User: What is the target, and what is its binding site like?

Reply: It is RuvX, a Holliday junction resolvase from Acinetobacter, possibly just one domain of it. The site spans strands, loops and helices, mixing charged and polar side chains with a few hydrophobic ones. All structures and binding outcomes here are computed, not measured.

User: The target sequence is: MKVIGFRSGSKSIRFAILEKNGENISLINSDKENELKIPITIKSEEDQIDWVYCEIERILRQNSNTDKIVVKMAEFTRSDTKVKRLISYFDAVILLNAKKANKEVTTKLYSQIGIKRMDVKEKSEAICGKTKQKWDEQIADAIYVAYSEF

The starting design, a 70-residue minibinder, is: QEDVEDLLEDILDYYADEGIDADDSEQVQALAAHFHGSRSAREVRLFRQFLRAVEQDDEAAMRRIVRQIQ

Predicted structure:
């Protein structure tokens, strides 16, 4: 079974590709691309959304044997800022791409994964090791939310 | 400059996930402690000013404040 986990930020989207073969779960992109960083030159929201759409489509096309897509959704908060809205827009773009690619997709909060934010980085490292290209809390979120589907 | 952009991204993502209220002194102090390990009056003021810049969607101000936080 192959699962892609996504974690949107306001300026980039992180992703992790996990595959289970028998009892072994491996991080396929451990030493490869794991961040879709929005170019600073793309300024308008509609252009950022379009760029993200095209990049997610590419990732799904390059991994067409994926069984499930899962999004670590931003926690519910009282804040209503542009940062918060952009993250939600990019999550919606991921959901739309998954639908168009006929992939099962879901969203999860930390409570639905059964983990606290402060623990995710350590636990993801224990499962998959540190990634080579980008390693941060959001990469760890992408790993763990994908892991939660196995 | 790259360090400024990386720290800006980290603070924004933490803010978006935790939902920090600039008017809640304890939340602003926790934000400062998370990124600096300090709750000094200067650092708390800088993070509060940063949160105000986020509320106004003022990226130039966000970057100016992040440079001072470093």
């Amino acid at each position: 079974m192959k699962v892609i986990g996504f974690r949107s930020g306001s300026k980039s989207i992180r992703f992790a590709i996990l595959e289970k073969n028998g009892e072994n779960i491996s991080l396929i992109n451990s030493d490869k691309e794991n961040e879709l960083k929005i170019p600073i030159t793309i300024k308008s929201e509609e252009d950022q959304i379009d760029w993200v759409y095209c990049e997610i489509e590419r990732i799904l096309r390059q991994n067409s044997n994926t069984d499930k897509i899962v999004v670590k959704m931003a926690e519910f908060t009282r804040s209503d800022t542009k940062v918060k809205r952009l993250i939600s827009y990019f999550d919606a773009v991921i959901l739309l791409n998954a639908k168009k690619a006929n992939k099962e997709v879901t969203t999860k909060l930390y409570s639905q994964i059964g983990i606290k934010r402060m623990d995710v980085k350590e636990k993801s490292e224990a499962i998959c090791g540190k990634t080579k290209q980008k390693w941060d809390e959001q990469i760890a979120d992408a790993i763990y939310v994908a892991y939660s589907e196995f | 400059q790259e360090d400024v952009e990386d720290l800006l991204e980290d603070i924004l993502d933490y803010y978006a996930d935790e939902g920090i209220d600039a008017d809640d002194s304890e939340q602003v102090q926790a934000l400062a402690a998370h990124f600096h390990g300090s709750r000094s009056a200067r650092e708390v003021r800088l993070f509060r000013q940063f949160l105000r810049a986020v509320e106004q969607d003022d990226e130039a101000a966000m970057r100016r404040i992040v440079r001072q936080i470093q």

The first trial swaps binder Leu12 to Phe, in helix 1. The start has no reliable pose, so the leucine's contacts are unknown. Should this swap go into affinity maturation?

Reply: No, it is predicted to undermine binding, so the start remains the running best. The variant has no reliable pose either, leaving no contacts to explain why.

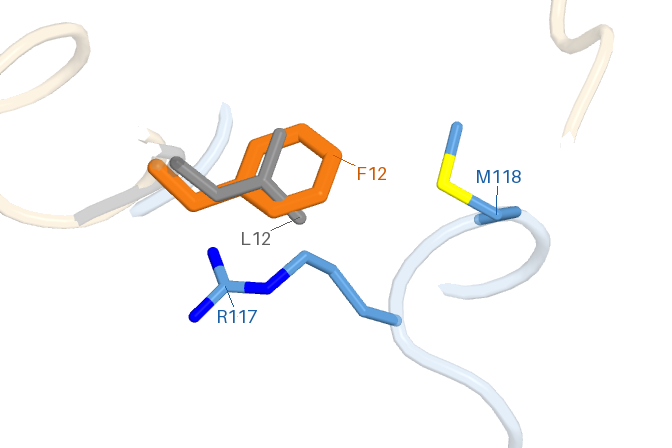
Leu12 to Phe near target Arg117 and Met118, with the old side chain gray, the new one orange and target residues blue. In every panel, a dashed line is a polar contact in that particular model; the discussion ignores those that don't recur across predictions.

User: Next is binder Asp13 to Ala, also in helix 1 with unknown contacts. Is it worse at binding than the running best?

Reply: No, it is predicted to be better, and becomes the running best. A pose emerges, with Ala13 against target Gln138. Removing a negative charge may help near the target's acidic Asp136 and Glu137.

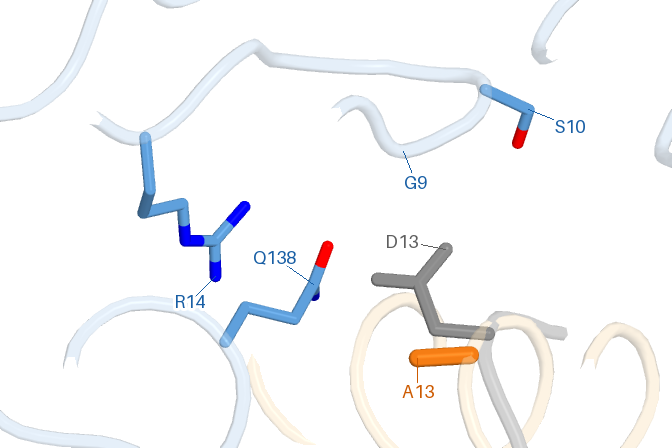
Asp13 to Ala, with target Gly9, Ser10, Arg14 and Gln138.

User: Now binder Glu9 to Asp and Ala30 to Arg. Glu9 rests on target Lys11 and forms a salt bridge with Arg14, close to the like-charged Glu35. Ala30, in helix 2, has no lasting contact. Tighter or looser?

Reply: Tighter in the model, and both swaps carry forward. Asp9 keeps those contacts and adds a hydrogen bond to target Ser12, while Arg30 stays clear. Binder Asp17 gains a hydrogen bond to target Glu75's backbone, though binder Leu8 leaves target Lys11. The shorter acid may fit better, but neither swap is isolated.

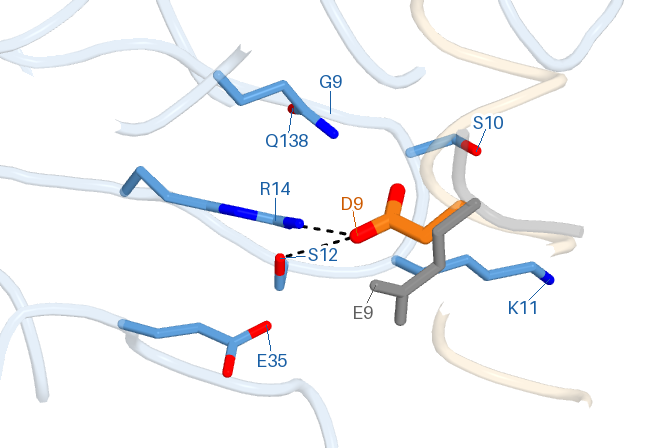
Glu9 to Asp, with target Lys11, Ser12, Arg14 and Glu35.

User: Take binder Ala13 to Asn and Glu43 to Ala. Ala13 touches target Gln138; Glu43, in helix 3, has no stable contact. Does binding rise?

Reply: No, predicted binding falls, and both are dropped. Asn13 adds a hydrogen bond to target Gln138, and Ala43 makes no contact. Burying a polar amide may cost more than that bond returns, though Ala43 could also matter.

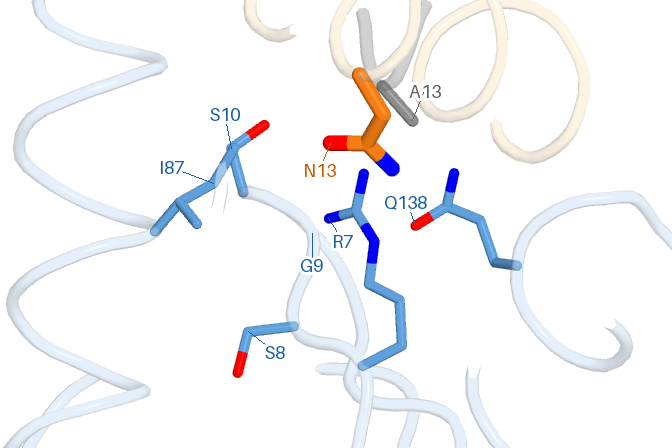
Ala13 to Asn, with target Ser10, Ile87 and Gln138.

User: Binder Asp9 engages target Lys11, Ser12 and Arg14, and binder Tyr14 lies against target Arg117. Do Asp9 to Leu and Tyr14 to Phe tend to improve or spoil binding?

Reply: They are predicted to spoil it badly, and neither stays. No reliable pose remains. Leucine cannot form the aspartate's salt bridge or side-chain hydrogen bond, a plausible cause, although Tyr14 loses its hydroxyl too.

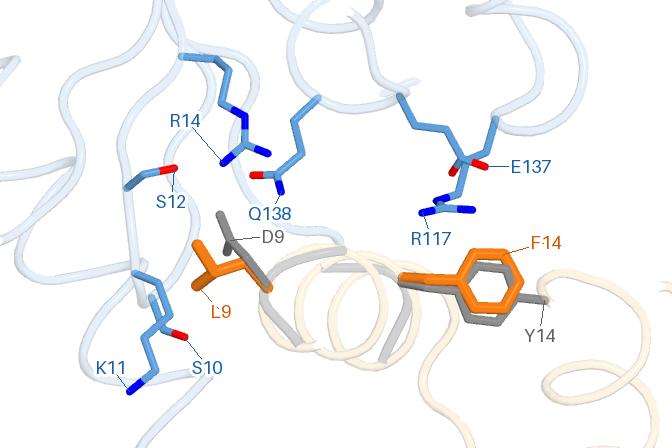
Asp9 to Leu and Tyr14 to Phe, overlaid on the earlier pose with target Ser12, Arg14 and Arg117.

User: Binder Gln27, in helix 2, has no lasting target contact. Does Gln27 to Gly make the binder less effective?

Reply: No, more effective by prediction, so it joins the running best. Gly27 makes no contact either, and binder Tyr15 loses its packing on target Thr81. The contacts don't explain the gain.

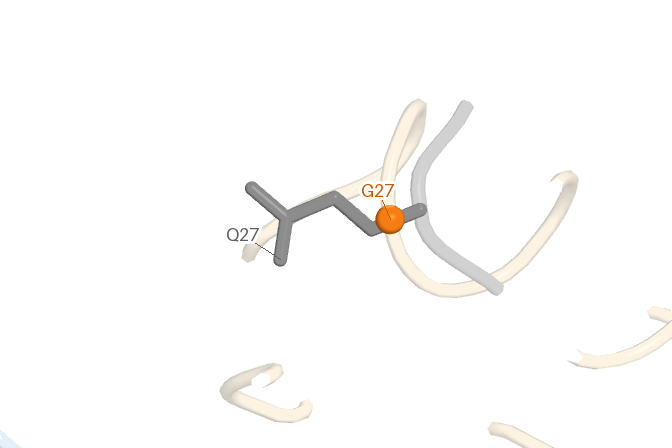
Gln27 to Gly, with no target residue near enough to draw.

User: Consider binder Tyr15 to Thr, Ala16 to Asn and Asp57 to Lys. Tyr15 hydrogen-bonds to target Ser79 and Thr81 and touches Val83. Ala16's backbone bonds to target Lys84, and Asp57, in a loop, pairs with target Lys82. Should these go into maturation?

Reply: No, they are expected to undermine binding severely. The model finds no dependable pose. Threonine lacks tyrosine's reach, asparagine adds bulk, and Lys57 would face another positive charge; any could be responsible.

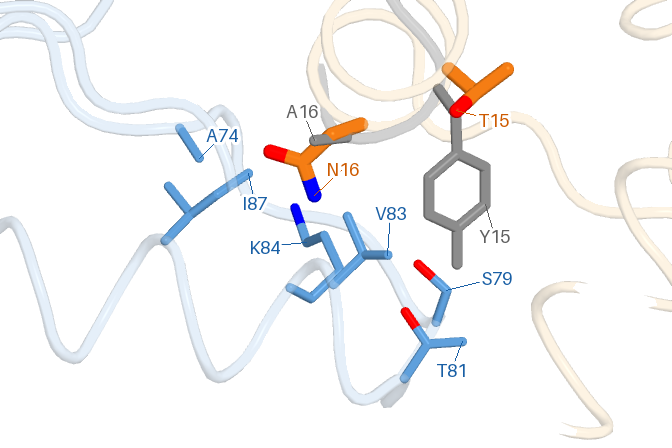
Ala16 to Asn and Tyr15 to Thr, overlaid on the earlier pose with target Ser79, Thr81, Val83 and Lys84.

User: What about binder Asp6 to Glu with Asp57 to Met? Asp6, in helix 1, forms salt bridges with target Lys37 and Lys134, as Asp57 does with Lys82. Is this variant worse?

Reply: Yes, far worse in the prediction, and it is discarded. Its pose is unreliable. Met57 cannot make a salt bridge, and the longer Glu6 may misplace its charge, but their effects can't be separated.

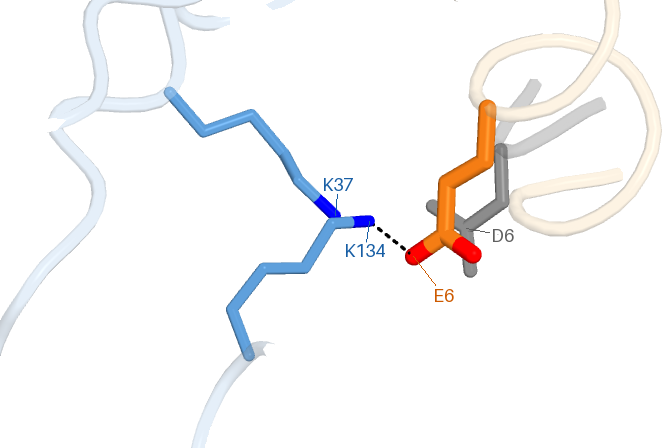
Asp6 to Glu, with target Lys37 and Lys134.

User: Next come binder Asp10 to Asn and Val54 to Ile. Asp10 pairs with target Arg14 but sits near Asp136. Val54, in helix 3, touches target Thr81. Tighter or looser?

Reply: Tighter, as modelled, and both are kept. Asn10 gives up the salt bridge, settles against target Asp136 and hydrogen-bonds to Gln138. Ile54 still touches target Thr81. Relieved repulsion may outweigh the lost bridge, though the larger isoleucine could contribute.

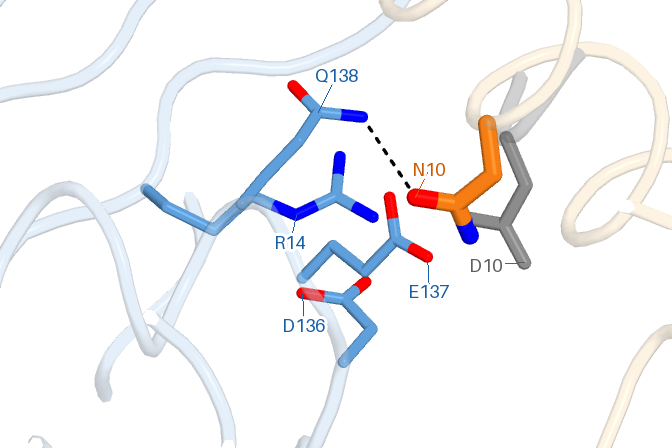
Asp10 to Asn, with target Arg14, Asp136 and Gln138.

User: Try binder Tyr15 to Ala and Glu59 to Asp. Tyr15 contacts target Thr81 and Val83; Glu59, in helix 4, pairs with target Lys11. Does binding rise?

Reply: No, it is predicted to fall, so neither stays. Asp59 keeps the salt bridge, but Ala15 loses touch with the target. Binder Asp17 and Glu18 also lose their bonds to target Tyr110 and Arg117, respectively. New packing elsewhere seems not to compensate, and the missing ring is the likelier cause.

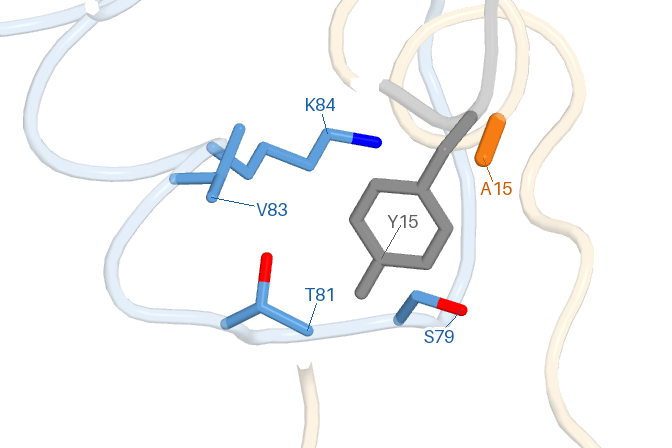
Tyr15 to Ala, with target Ser79, Thr81, Val83 and Lys84.

User: Binder Glu2, in the opening loop, and Ile11, in helix 1, have no stable target contacts. Do Glu2 to Met and Ile11 to Met improve or spoil binding?

Reply: The prediction is that they improve it, and both carry forward. Neither methionine engages the target, so the contacts offer no explanation.

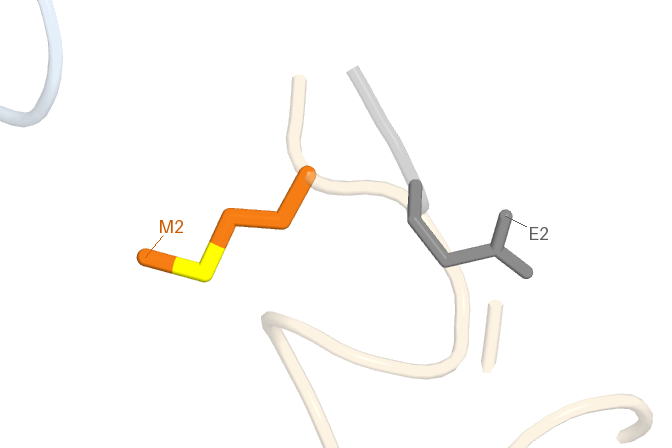
Glu2 to Met, with no target residue near enough to draw.

User: Binder Leu12 now rests on target Lys11 and Val83, while Ser25, in helix 2, has no contact. Do Leu12 to Gly and Ser25 to Pro make the binder less effective?

Reply: No, about equally effective in the model, so the running best stands. Gly12 only grazes target Val83, and Pro25 stays clear. Binder Asp9 trades its hydrogen bond to target Ser12 for bonds to Gln138 and the Ser10 and Lys11 backbone. That may offset the lost packing and the broken salt bridge at binder Asp57.

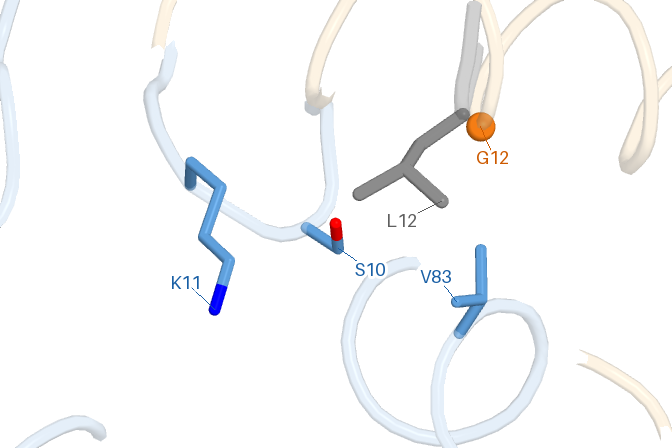
Leu12 to Gly, with target Ser10, Lys11 and Val83.

User: Now binder Leu8 to Met and Val66 to Ala. Leu8, in helix 1, leans on target Lys11; Val66, in helix 4, has no lasting contact. Should they go into maturation?

Reply: They are optional, as predicted binding barely changes, and the running best stays. Met8 just brushes target Lys11 and Ala66 makes no contact, suggesting that this packing contributes little.

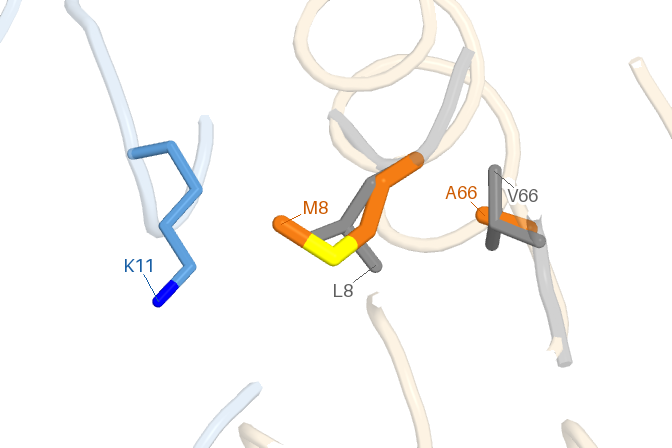
Leu8 to Met and Val66 to Ala, with target Lys11.

User: Take binder Asp17 to Asn, Asp57 to Asn and Arg63 to Leu. Asp17 pairs with target Arg7 and hydrogen-bonds to Tyr110 and Glu75's backbone, near the acids of Glu75 and Asp141. Asp57 pairs with target Lys82, and Arg63, in helix 4, sits near the like-charged target Lys11. Is this variant worse?

Reply: Yes, it is predicted to be much worse, and is rejected. Both asparagines still touch the target but lose their salt bridges, and Asn17 also loses the backbone bond. Leu63 makes no contact. The two lost negative charges probably matter more than the repulsion removed.

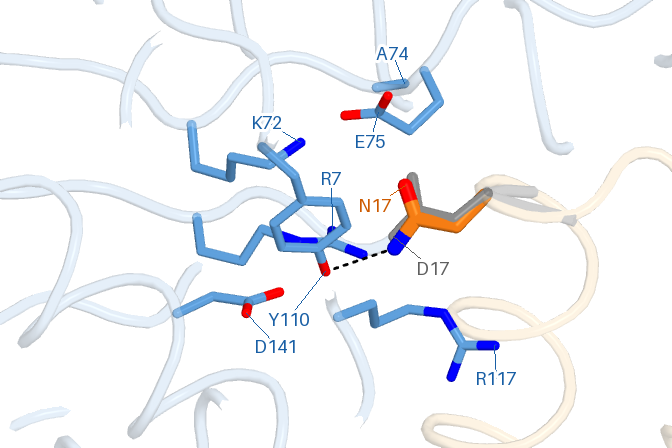
Asp17 to Asn, with target Arg7, Glu75, Tyr110 and Asp141.

User: Next are binder Leu12 to Ile, Ala13 to Val and His36 to Ser. Leu12 touches target Lys11 and Val83, Ala13 touches target Gln138, and His36, in helix 2, has no stable contact. Tighter or looser?

Reply: Predicted tighter, and all three enter the running best. Ile12 sits against target Ser10 and Val83, Val13 stays on target Gln138, and Ser36 stays clear. Binder Asp9 gains contacts with target Gly9 and Ser10, and binder Asp3 pairs with target Lys37. The branched side chains may seat helix 1 better, though no single swap can be credited.

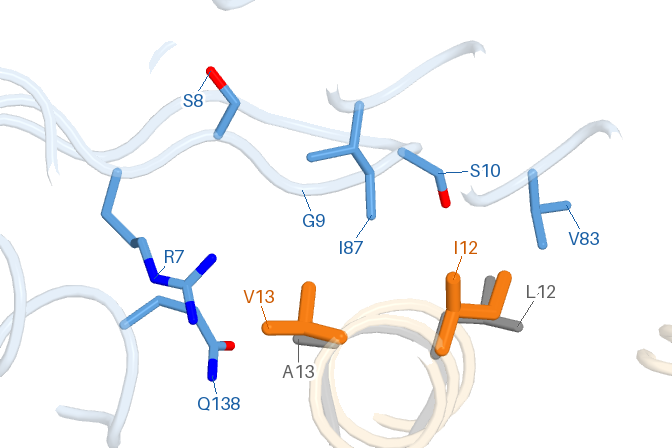
Leu12 to Ile and Ala13 to Val, with target Ser10, Val83 and Gln138.

User: Binder Arg63 still sits near target Lys11. Does binding rise after Arg63 to Met?

Reply: No, computed binding stays about flat, and Arg63 is retained. Met63 makes no contact, so the repulsion it removes was probably minor.

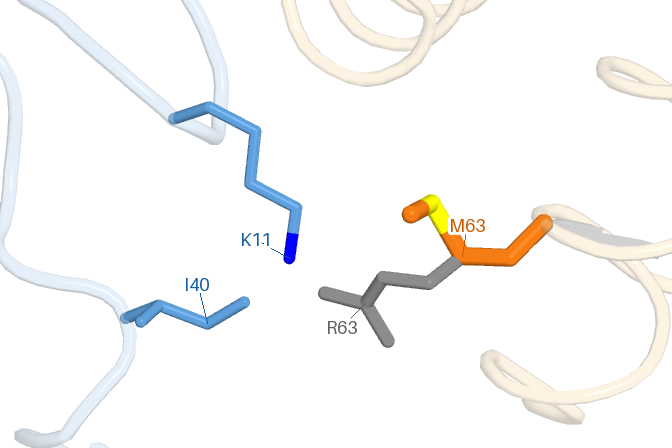
Arg63 to Met, with target Lys11 and Ile40.

User: Binder Asp9 now hydrogen-bonds to the target backbone from Ser10 to Ser12 and pairs with Arg14. Does Asp9 to Trp improve or spoil binding?

Reply: It is expected to spoil it severely, and is dropped. No dependable pose survives. A bulky, uncharged ring presumably cannot replace a small carboxylate nestled against this loop.

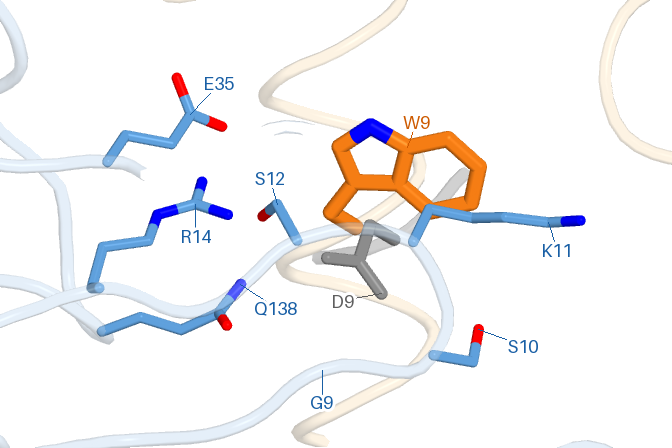
Asp9 to Trp, with target Ser10, Lys11, Ser12 and Arg14.

User: Binder Tyr15 lies on target Ser79 and Thr81, hydrogen-bonding to the latter. Does Tyr15 to Trp make the binder less effective?

Reply: Yes, less effective by prediction, so tyrosine stays. Trp15 keeps the packing and reaches target Lys84, but loses the hydrogen bond, while binder Asp9 loses its bond to target Ser12's backbone. Tyrosine's size and hydroxyl seem the better match.

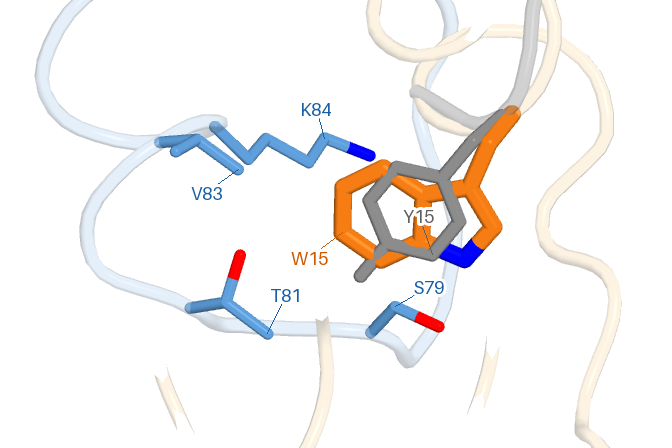
Tyr15 to Trp, with target Ser79, Thr81 and Lys84.

User: Consider binder Leu8 to Ile, Asp9 to Glu and Asp17 to Tyr. Leu8 grazes target Lys11, Asp9 holds the target's Ser10 loop and Arg14, and Asp17 engages target Arg7 and Glu75. Should these go into maturation?

Reply: No, they are predicted to undermine binding greatly. The pose becomes unreliable. Glu9 may be too long for the loop, and Tyr17 cannot form the salt bridge, but the blame can't be divided.

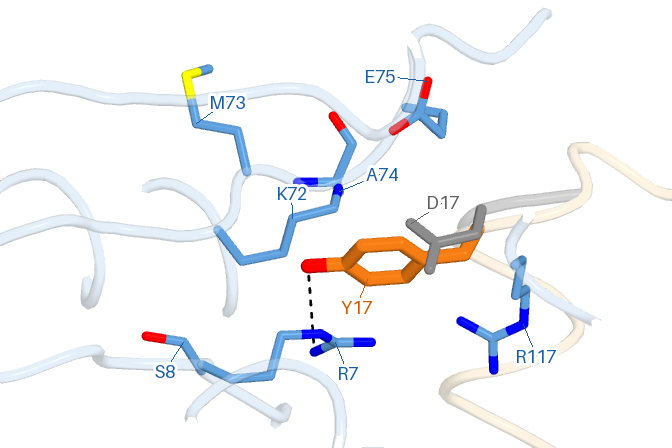
Asp17 to Tyr, with target Arg7, Ala74 and Glu75.

User: Which design is best overall?

Reply: The one completed by Leu12 to Ile, Ala13 to Val and His36 to Ser. It also carries Met2, Asp9, Asn10, Met11, Gly27, Arg30 and Ile54. Its predicted binding is far better than the start's, and its interface is confidently modelled.

Its sequence is: QMDVEDLLDNMIVYYADEGIDADDSEGVQRLAAHFSGSRSAREVRLFRQFLRAIEQDDEAAMRRIVRQIQ

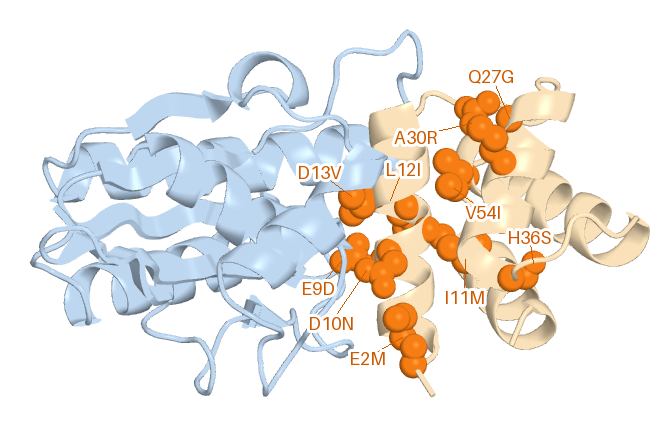
The final complex, with the target pale blue, the binder pale orange and side chains that differ from the start as orange spheres.

User: What does this target want from a binder?

Reply: The predictions favor an interface carried mainly by binder helix 1, with acids facing the target's basic residues. Asp9 suits the target's Ser10 loop and Arg14, and Tyr15 suits target Ser79 and Thr81; each has support from a swap made alone. Combined swaps suggest keeping binder Asp6 for target Lys37 and Lys134, Asp17 for target Arg7, and Asp57 for target Lys82.

Near target Asp136 and Gln138, the predictions favor uncharged side chains: Asn at binder position 10 and a small nonpolar residue, Ala or Val, at 13. Binder Ile12 fits against target Val83, while positions 8 and 63 seem tolerant. They disfavor hydrophobic or bulky residues at 9, a charge like aspartate's at 13, smaller or larger replacements for Tyr15, and removing the acids at 17 and 57.